# Designing a minibinder against an archaeal Rho-like domain protein

Exposed aromatic rings need a nonpolar cover, while charged groups beside them need water or a polar partner. A binder had to meet both demands at this largely helical site on the Rho termination factor-like N-terminal domain-containing protein of a Thermoproteota archaeon.

Target sequence: MGAMMSDEQLKTALNELTVEDLKALAGEFGLRIKSKRKGDIIEEILRGVPRERIEDLKRRVDEIASKKISSKRAGKKGASMQQDLLRELSEIRRILDERLPARVPSFRDFTRILIDEYWKLGGSFVSYERLREAVCNDMLITPEQFDTWFNDLVWASAGRLTVGESRTSSGRSVHVLMKARTPEELIWGG

Starting 64-residue minibinder: SVNINLSRRNLRKFLRYAELASRPGVSPDEVFERFMRSLKGVRFSPAERKELRRRFDLWVELFA

Predicted structure:
Amino acid sequence: MGAMMSDEQLKTALNELTVEDLKALAGEFGLRIKSKRKGDIIEEILRGVPRERIEDLKRRVDEIASKKISSKRAGKKGASMQQDLLRELSEIRRILDERLPARVPSFRDFTRILIDEYWKLGGSFVSYERLREAVCNDMLITPEQFDTWFNDLVWASAGRLTVGESRTSSGRSVHVLMKARTPEELIWGG
Amino acid sequence: SVNINLSRRNLRKFLRYAELASRPGVSPDEVFERFMRSLKGVRFSPAERKELRRRFDLWVELFA
Repeated sequence: MGAMMSDEQLKTALNELTVEDLKALAGEFGLRIKSKRKGDIIEEILRGVPRERIEDLKRRVDEIASKKISSKRAGKKGASMQQDLLRELSEIRRILDERLPARVPSFRDFTRILIDEYWKLGGSFVSYERLREAVCNDMLITPEQFDTWFNDLVWASAGRLTVGESRTSSGRSVHVLMKARTPEELIWGG
Repeated sequence: SVNINLSRRNLRKFLRYAELASRPGVSPDEVFERFMRSLKGVRFSPAERKELRRRFDLWVELFA
């Protein structure tokens, strides 16, 4: 009940009220508003309402907004539809941010996944192109990012991760040889 | 695409310093500069130094 509206939701709800509504709301809480700009009026209300009364403020704002939304929905068409769509897109984005962690692919994850995909492809002399495709698909990184991180690992691996080439009638074949089964072995040798 | 060649000994030192720099309360800038000063007889262009720092930060991240 008292936690239905966060502090950020309160600020958003205050922004949806008119200047007249904001001044009337401030008067209910014994505040005299001096500012003319809406943003400044909202700041005065948030600063002037005692902490123990913030829940009362939240409740009152919700009541005002609910009554206005009910009476205004019948009178607005095109602009209201646009606002509804923007609000729904914002809610969809909020849900996605909560359910799909904003995790950036990392070099640590790359190292682990590279080793796993190498051995999943059978180990020994694995095609560079096949390995790159598998890792990029698993991590959703570009081939350029793969090439950069792969070369960073080769550089530090002291021969435990190597790239070889062989000639064929159709061109050169590039293969990967890895002598490690864990990131620790790849980096330190075991 | 900058080429950096370290001896096996210096590469191992690089990795140990990166691991040290990954620890809480340790300044990566300070540790990297200490590593760079420890490299006797090796000179790096500004581009090489920048690339080596990029790799250092990558390994600090991995060890963190």

The site presented nonpolar surface at F107, W149, L153, W155, A156, I187 and W188, alongside acidic D152 and basic R108. The binder met it with its first and third helices and the loops near its ends. All structures and binding outcomes here were computed, not measured. Each candidate was made from the running best, initially the starting design, and compared with it.

Candidate 1. E61K reversed the charge of a glutamate in the binder's third helix that grazed target S106, F107 and R108. With this replacement, binding was likely to be far poorer. No reliable bound arrangement emerged, though repulsion between the lysine and target R108 was a plausible cause.

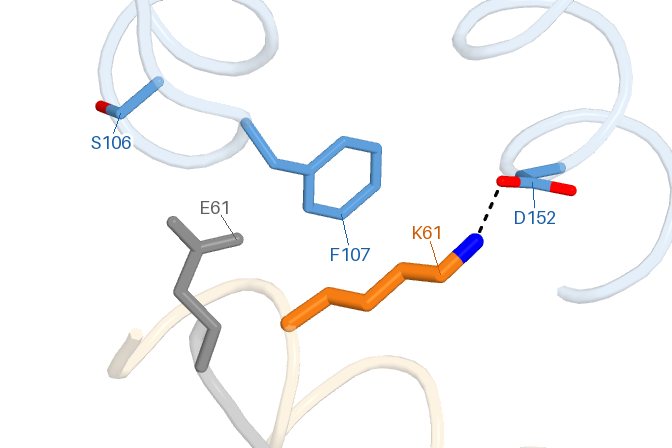
E61K is shown with target S106, F107 and D152, with the old side chain gray, the new one orange and target residues blue. Dashes in these pictures mark polar contacts in a single prediction; the discussion ignores those that don't recur across predictions.

Candidate 2. R8W put tryptophan in place of a first-helix arginine that only brushed target A158. Following this replacement, the binder was predicted to bind more weakly. The new ring rested against A158, so the contacts alone did not explain the loss.

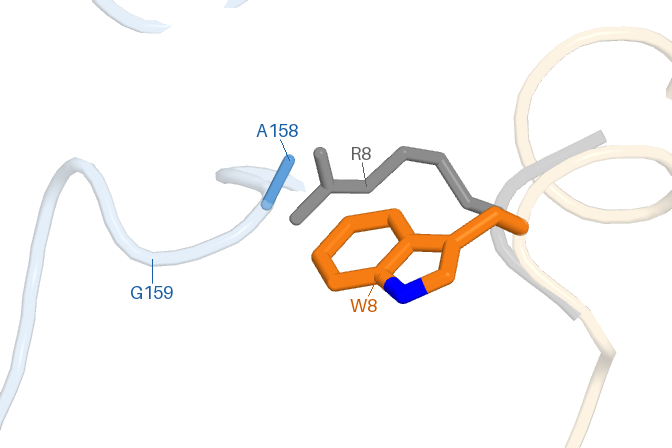
R8W is shown with target A158 and G159.

Candidate 3. R55F replaced a third-helix arginine that formed a salt bridge with target D152 and lay against target W155. With phenylalanine in place, predicted binding fell sharply. The binder could not be placed with confidence. Arginine can pair with a carboxylate while lying along an aromatic ring, and phenylalanine probably suffered from offering only the second interaction.

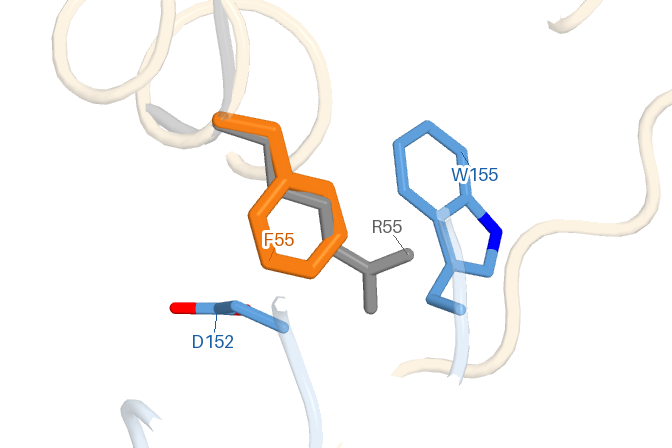
R55F is overlaid on the earlier design's pose, with target D152 and W155.

Candidate 4. R55Y exchanged the same arginine, the partner of target D152 and W155, for a ring bearing a hydroxyl. Modelled binding was far worse than that of the running best. The bound geometry was uncertain, but a neutral hydrogen-bond donor apparently could not stand in for a positive charge.

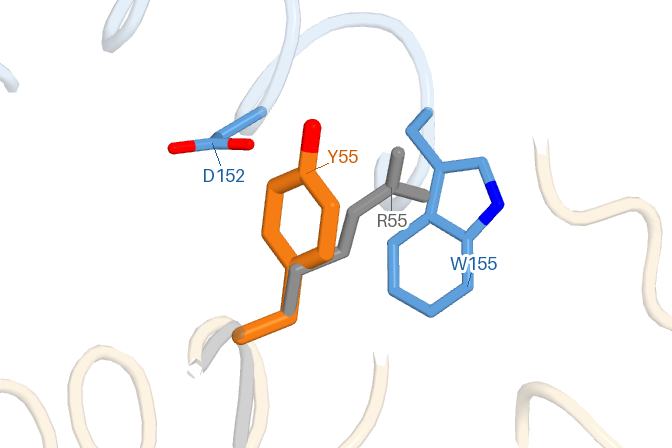
R55Y is laid onto the earlier design's pose beside target D152 and W155.

Candidate 5. A64G removed the methyl group from the binder's last residue, which made a backbone hydrogen bond with target R108. The edited binder was expected to bind about as strongly, and alanine was retained. Glycine made the same bond, suggesting that the methyl contributed little.

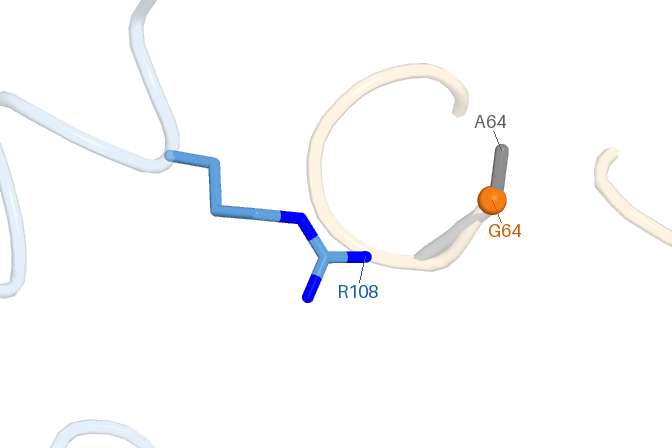
A64G is shown with target R108.

Candidate 6. L11Y put a larger, aromatic side chain where a first-helix leucine nestled against target W155 and A156. This variant was likely a much looser binder than the running best. No dependable complex was obtained. Tyrosine may have been too long and rigid for the space that leucine filled.

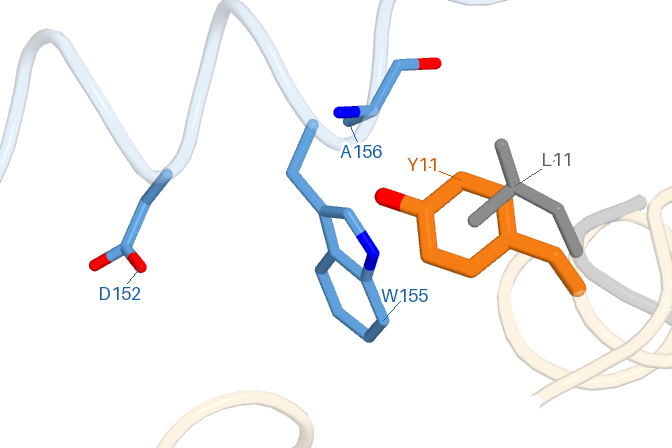
L11Y is shown with target D152, W155 and A156.

Candidate 7. I4V trimmed one carbon from a residue in the binder's opening loop that shared a backbone hydrogen bond with target W155. With this replacement, binding was likely to be better, and the candidate became the running best. Valine kept the same bond, so the contacts offered no clear reason for the gain.

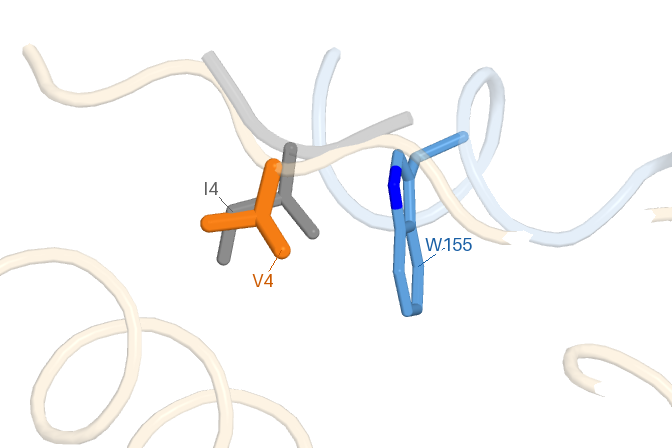
I4V is shown with target W155.

Candidate 8. R55Y was tried again, now alongside V4, where the arginine still paired with target D152 and leaned on W155. Following the replacement, the binder was predicted to bind far more weakly. Its placement was again unresolved, consistent with a continuing need for the salt bridge.

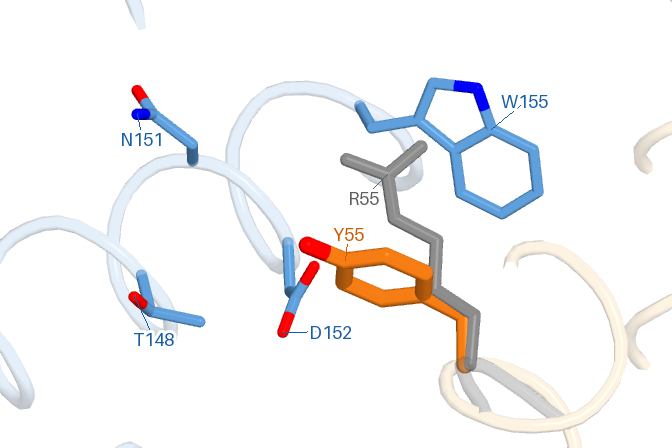
R55Y is overlaid on the earlier design's pose, with target T148, N151, D152 and W155.

Candidate 9. V4F placed an aromatic ring at the loop position that made the backbone hydrogen bond with target W155. With it in place, computed binding fell, so valine stayed. Phenylalanine preserved the bond and added packing against W155, but binder L15 lost contact with target I187. Accommodating the ring may have shifted the first helix, at a cost greater than the local gain.

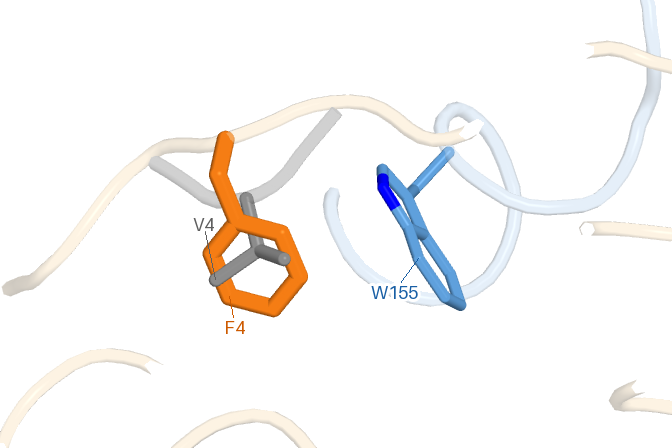
V4F is shown with target W155.

Candidate 10. E48Q and E61D changed the third helix together. Binder E48 had no persistent target contact, while E61 lightly touched target S106, F107 and R108. Predicted binding was better than that of the running best, and both replacements were carried forward. Q48 still had no lasting partner on the target, whereas D61 gained a backbone hydrogen bond with R108. The shorter acid may have let the helix end settle closer, but neither replacement was tested alone, so the credit belonged to the pair.

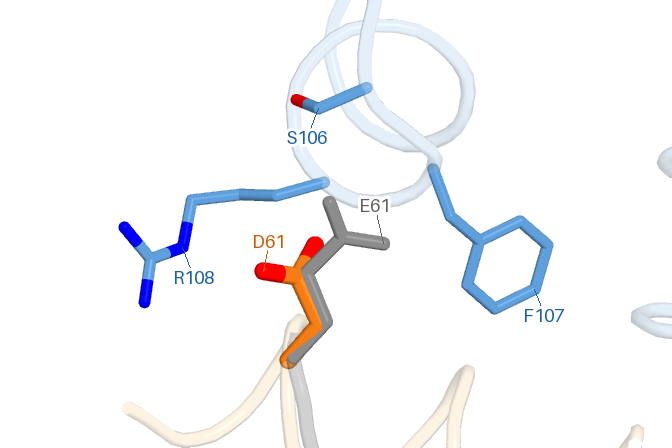
E61D is shown with target S106, F107 and R108.

Candidate 11. F63E substituted an acid for the phenylalanine at the end of the third helix, which covered target I187 and W188. So edited, the binder was expected to bind much less strongly. No trustworthy placement was found. The likely penalty was losing nonpolar packing while bringing a carboxylate, which is costly to strip of water, toward a greasy patch.

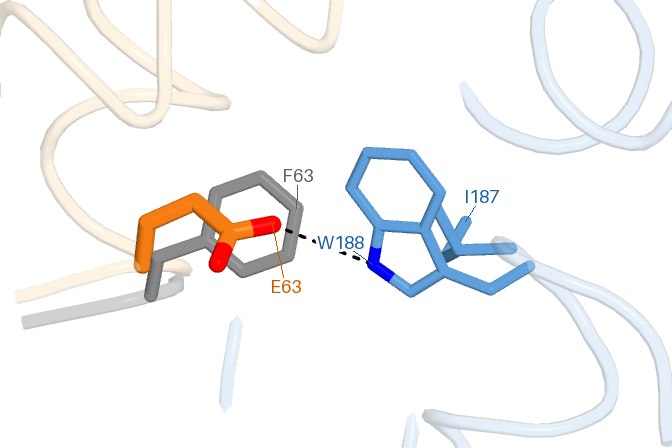
F63E is shown with target I187 and W188.

Candidate 12. W59F shrank a third-helix aromatic that, in the running best, pressed against target F107, D152, L153, W155 and A156. This variant was likely a much tighter binder, and it became the running best. Phenylalanine kept F107 and A156, reached I187 and gave up the others. The smaller ring, which lacks tryptophan's polar NH, perhaps fitted this nonpolar surface with less strain.

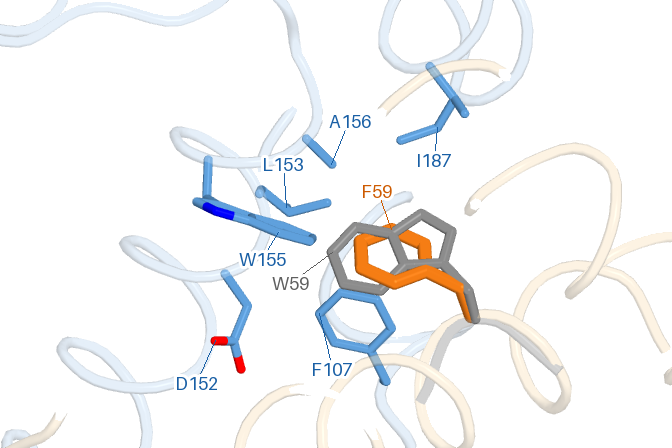
W59F is shown with target F107, D152, L153, W155, A156 and I187.

Candidate 13. V4I restored isoleucine at the backbone hydrogen bond with target W155, while F44L altered a binder loop residue with no regular target contact. With both replacements, binding was likely to be comparable, and neither was kept. I4 held its bond and L44 stayed clear of the target, but binder D61 lost its backbone bond with target R108. Valine's earlier advantage may have depended on the surrounding sequence, or F44L may have offset its removal.

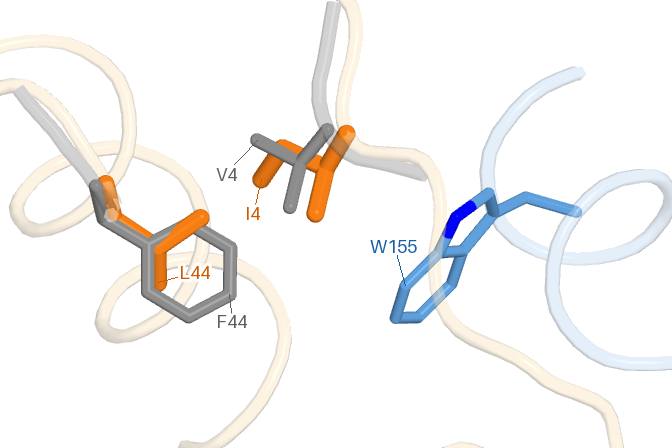
The V4I and F44L candidate is shown near target W155.

Candidate 14. L52G removed a third-helix side chain that lay against target W155. Following this replacement, the binder was predicted to bind about as strongly as before, and leucine was retained. Glycine made no lasting target contact. The leucine's packing therefore seemed dispensable, perhaps because binder L6, L11, F14 and R55 also surrounded W155.

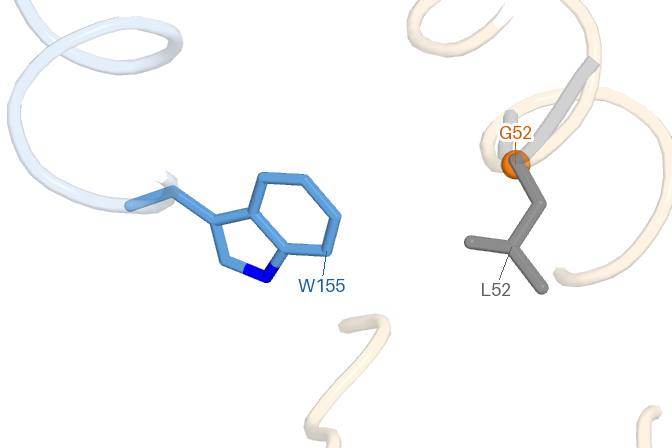
L52G is shown with target W155.

Candidate 15. F59R and F63N made two third-helix aromatics polar. F59 had contacted target F107, A156 and I187, and F63 had contacted I187 and W188. With both in place, modelled binding fell steeply, and the pair was discarded. The complex had no well-defined arrangement. Loss of nonpolar cover around I187 was a reasonable explanation, although each replacement's share was unknown.

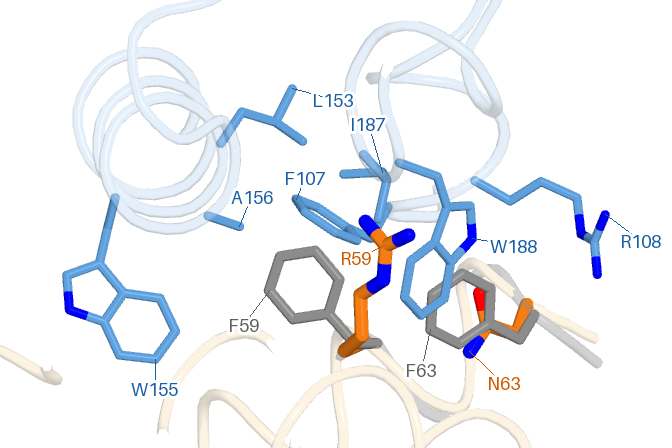
F59R and F63N are overlaid on the earlier design's pose, with target residues including F107, A156, I187 and W188.

The overall best was candidate 12, which carried I4V, E48Q, W59F and E61D. It was predicted to bind far better than the starting design, and its interface was modelled with confidence.

Final sequence: SVNVNLSRRNLRKFLRYAELASRPGVSPDEVFERFMRSLKGVRFSPAQRKELRRRFDLFVDLFA

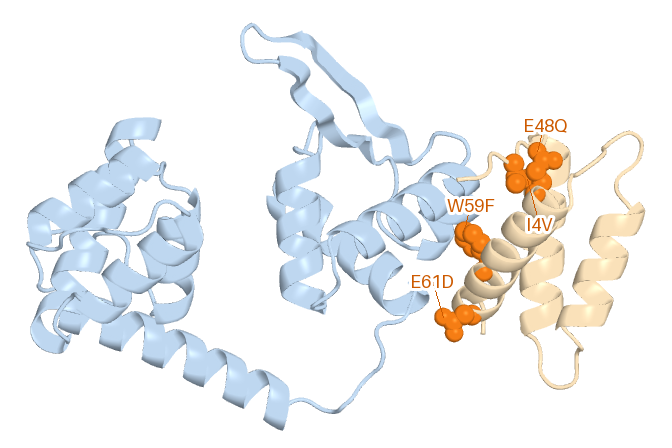
The whole final complex is shown with the target pale blue, the binder pale orange and side chains that differ from the start as orange spheres.

The predictions favored a closely fitted nonpolar face supported by complementary charge. Binder L6, L11 and F14 gathered around target W155, while L58, F59 and L62 covered target F107, and L15 and F63 covered target I187 and W188. Among the binder positions tested, leucine was preferred to tyrosine at 11, phenylalanine to tryptophan at 59, and phenylalanine to an acid at 63. Position 4 suited a compact branched residue such as valine, whereas the side chains at 52 and 64 mattered little.

On the polar side, binder R54 and R55 paired with target D152, and the binder's C-terminal end made backbone hydrogen bonds with target R108. The predictions favored keeping arginine at 55 and an acid at 61, with aspartate tested only alongside Q48. They argued against aromatic rings at 4, 8, 11 and 55, lysine at 61, and charged or strongly polar side chains in place of the F59 and F63 pair.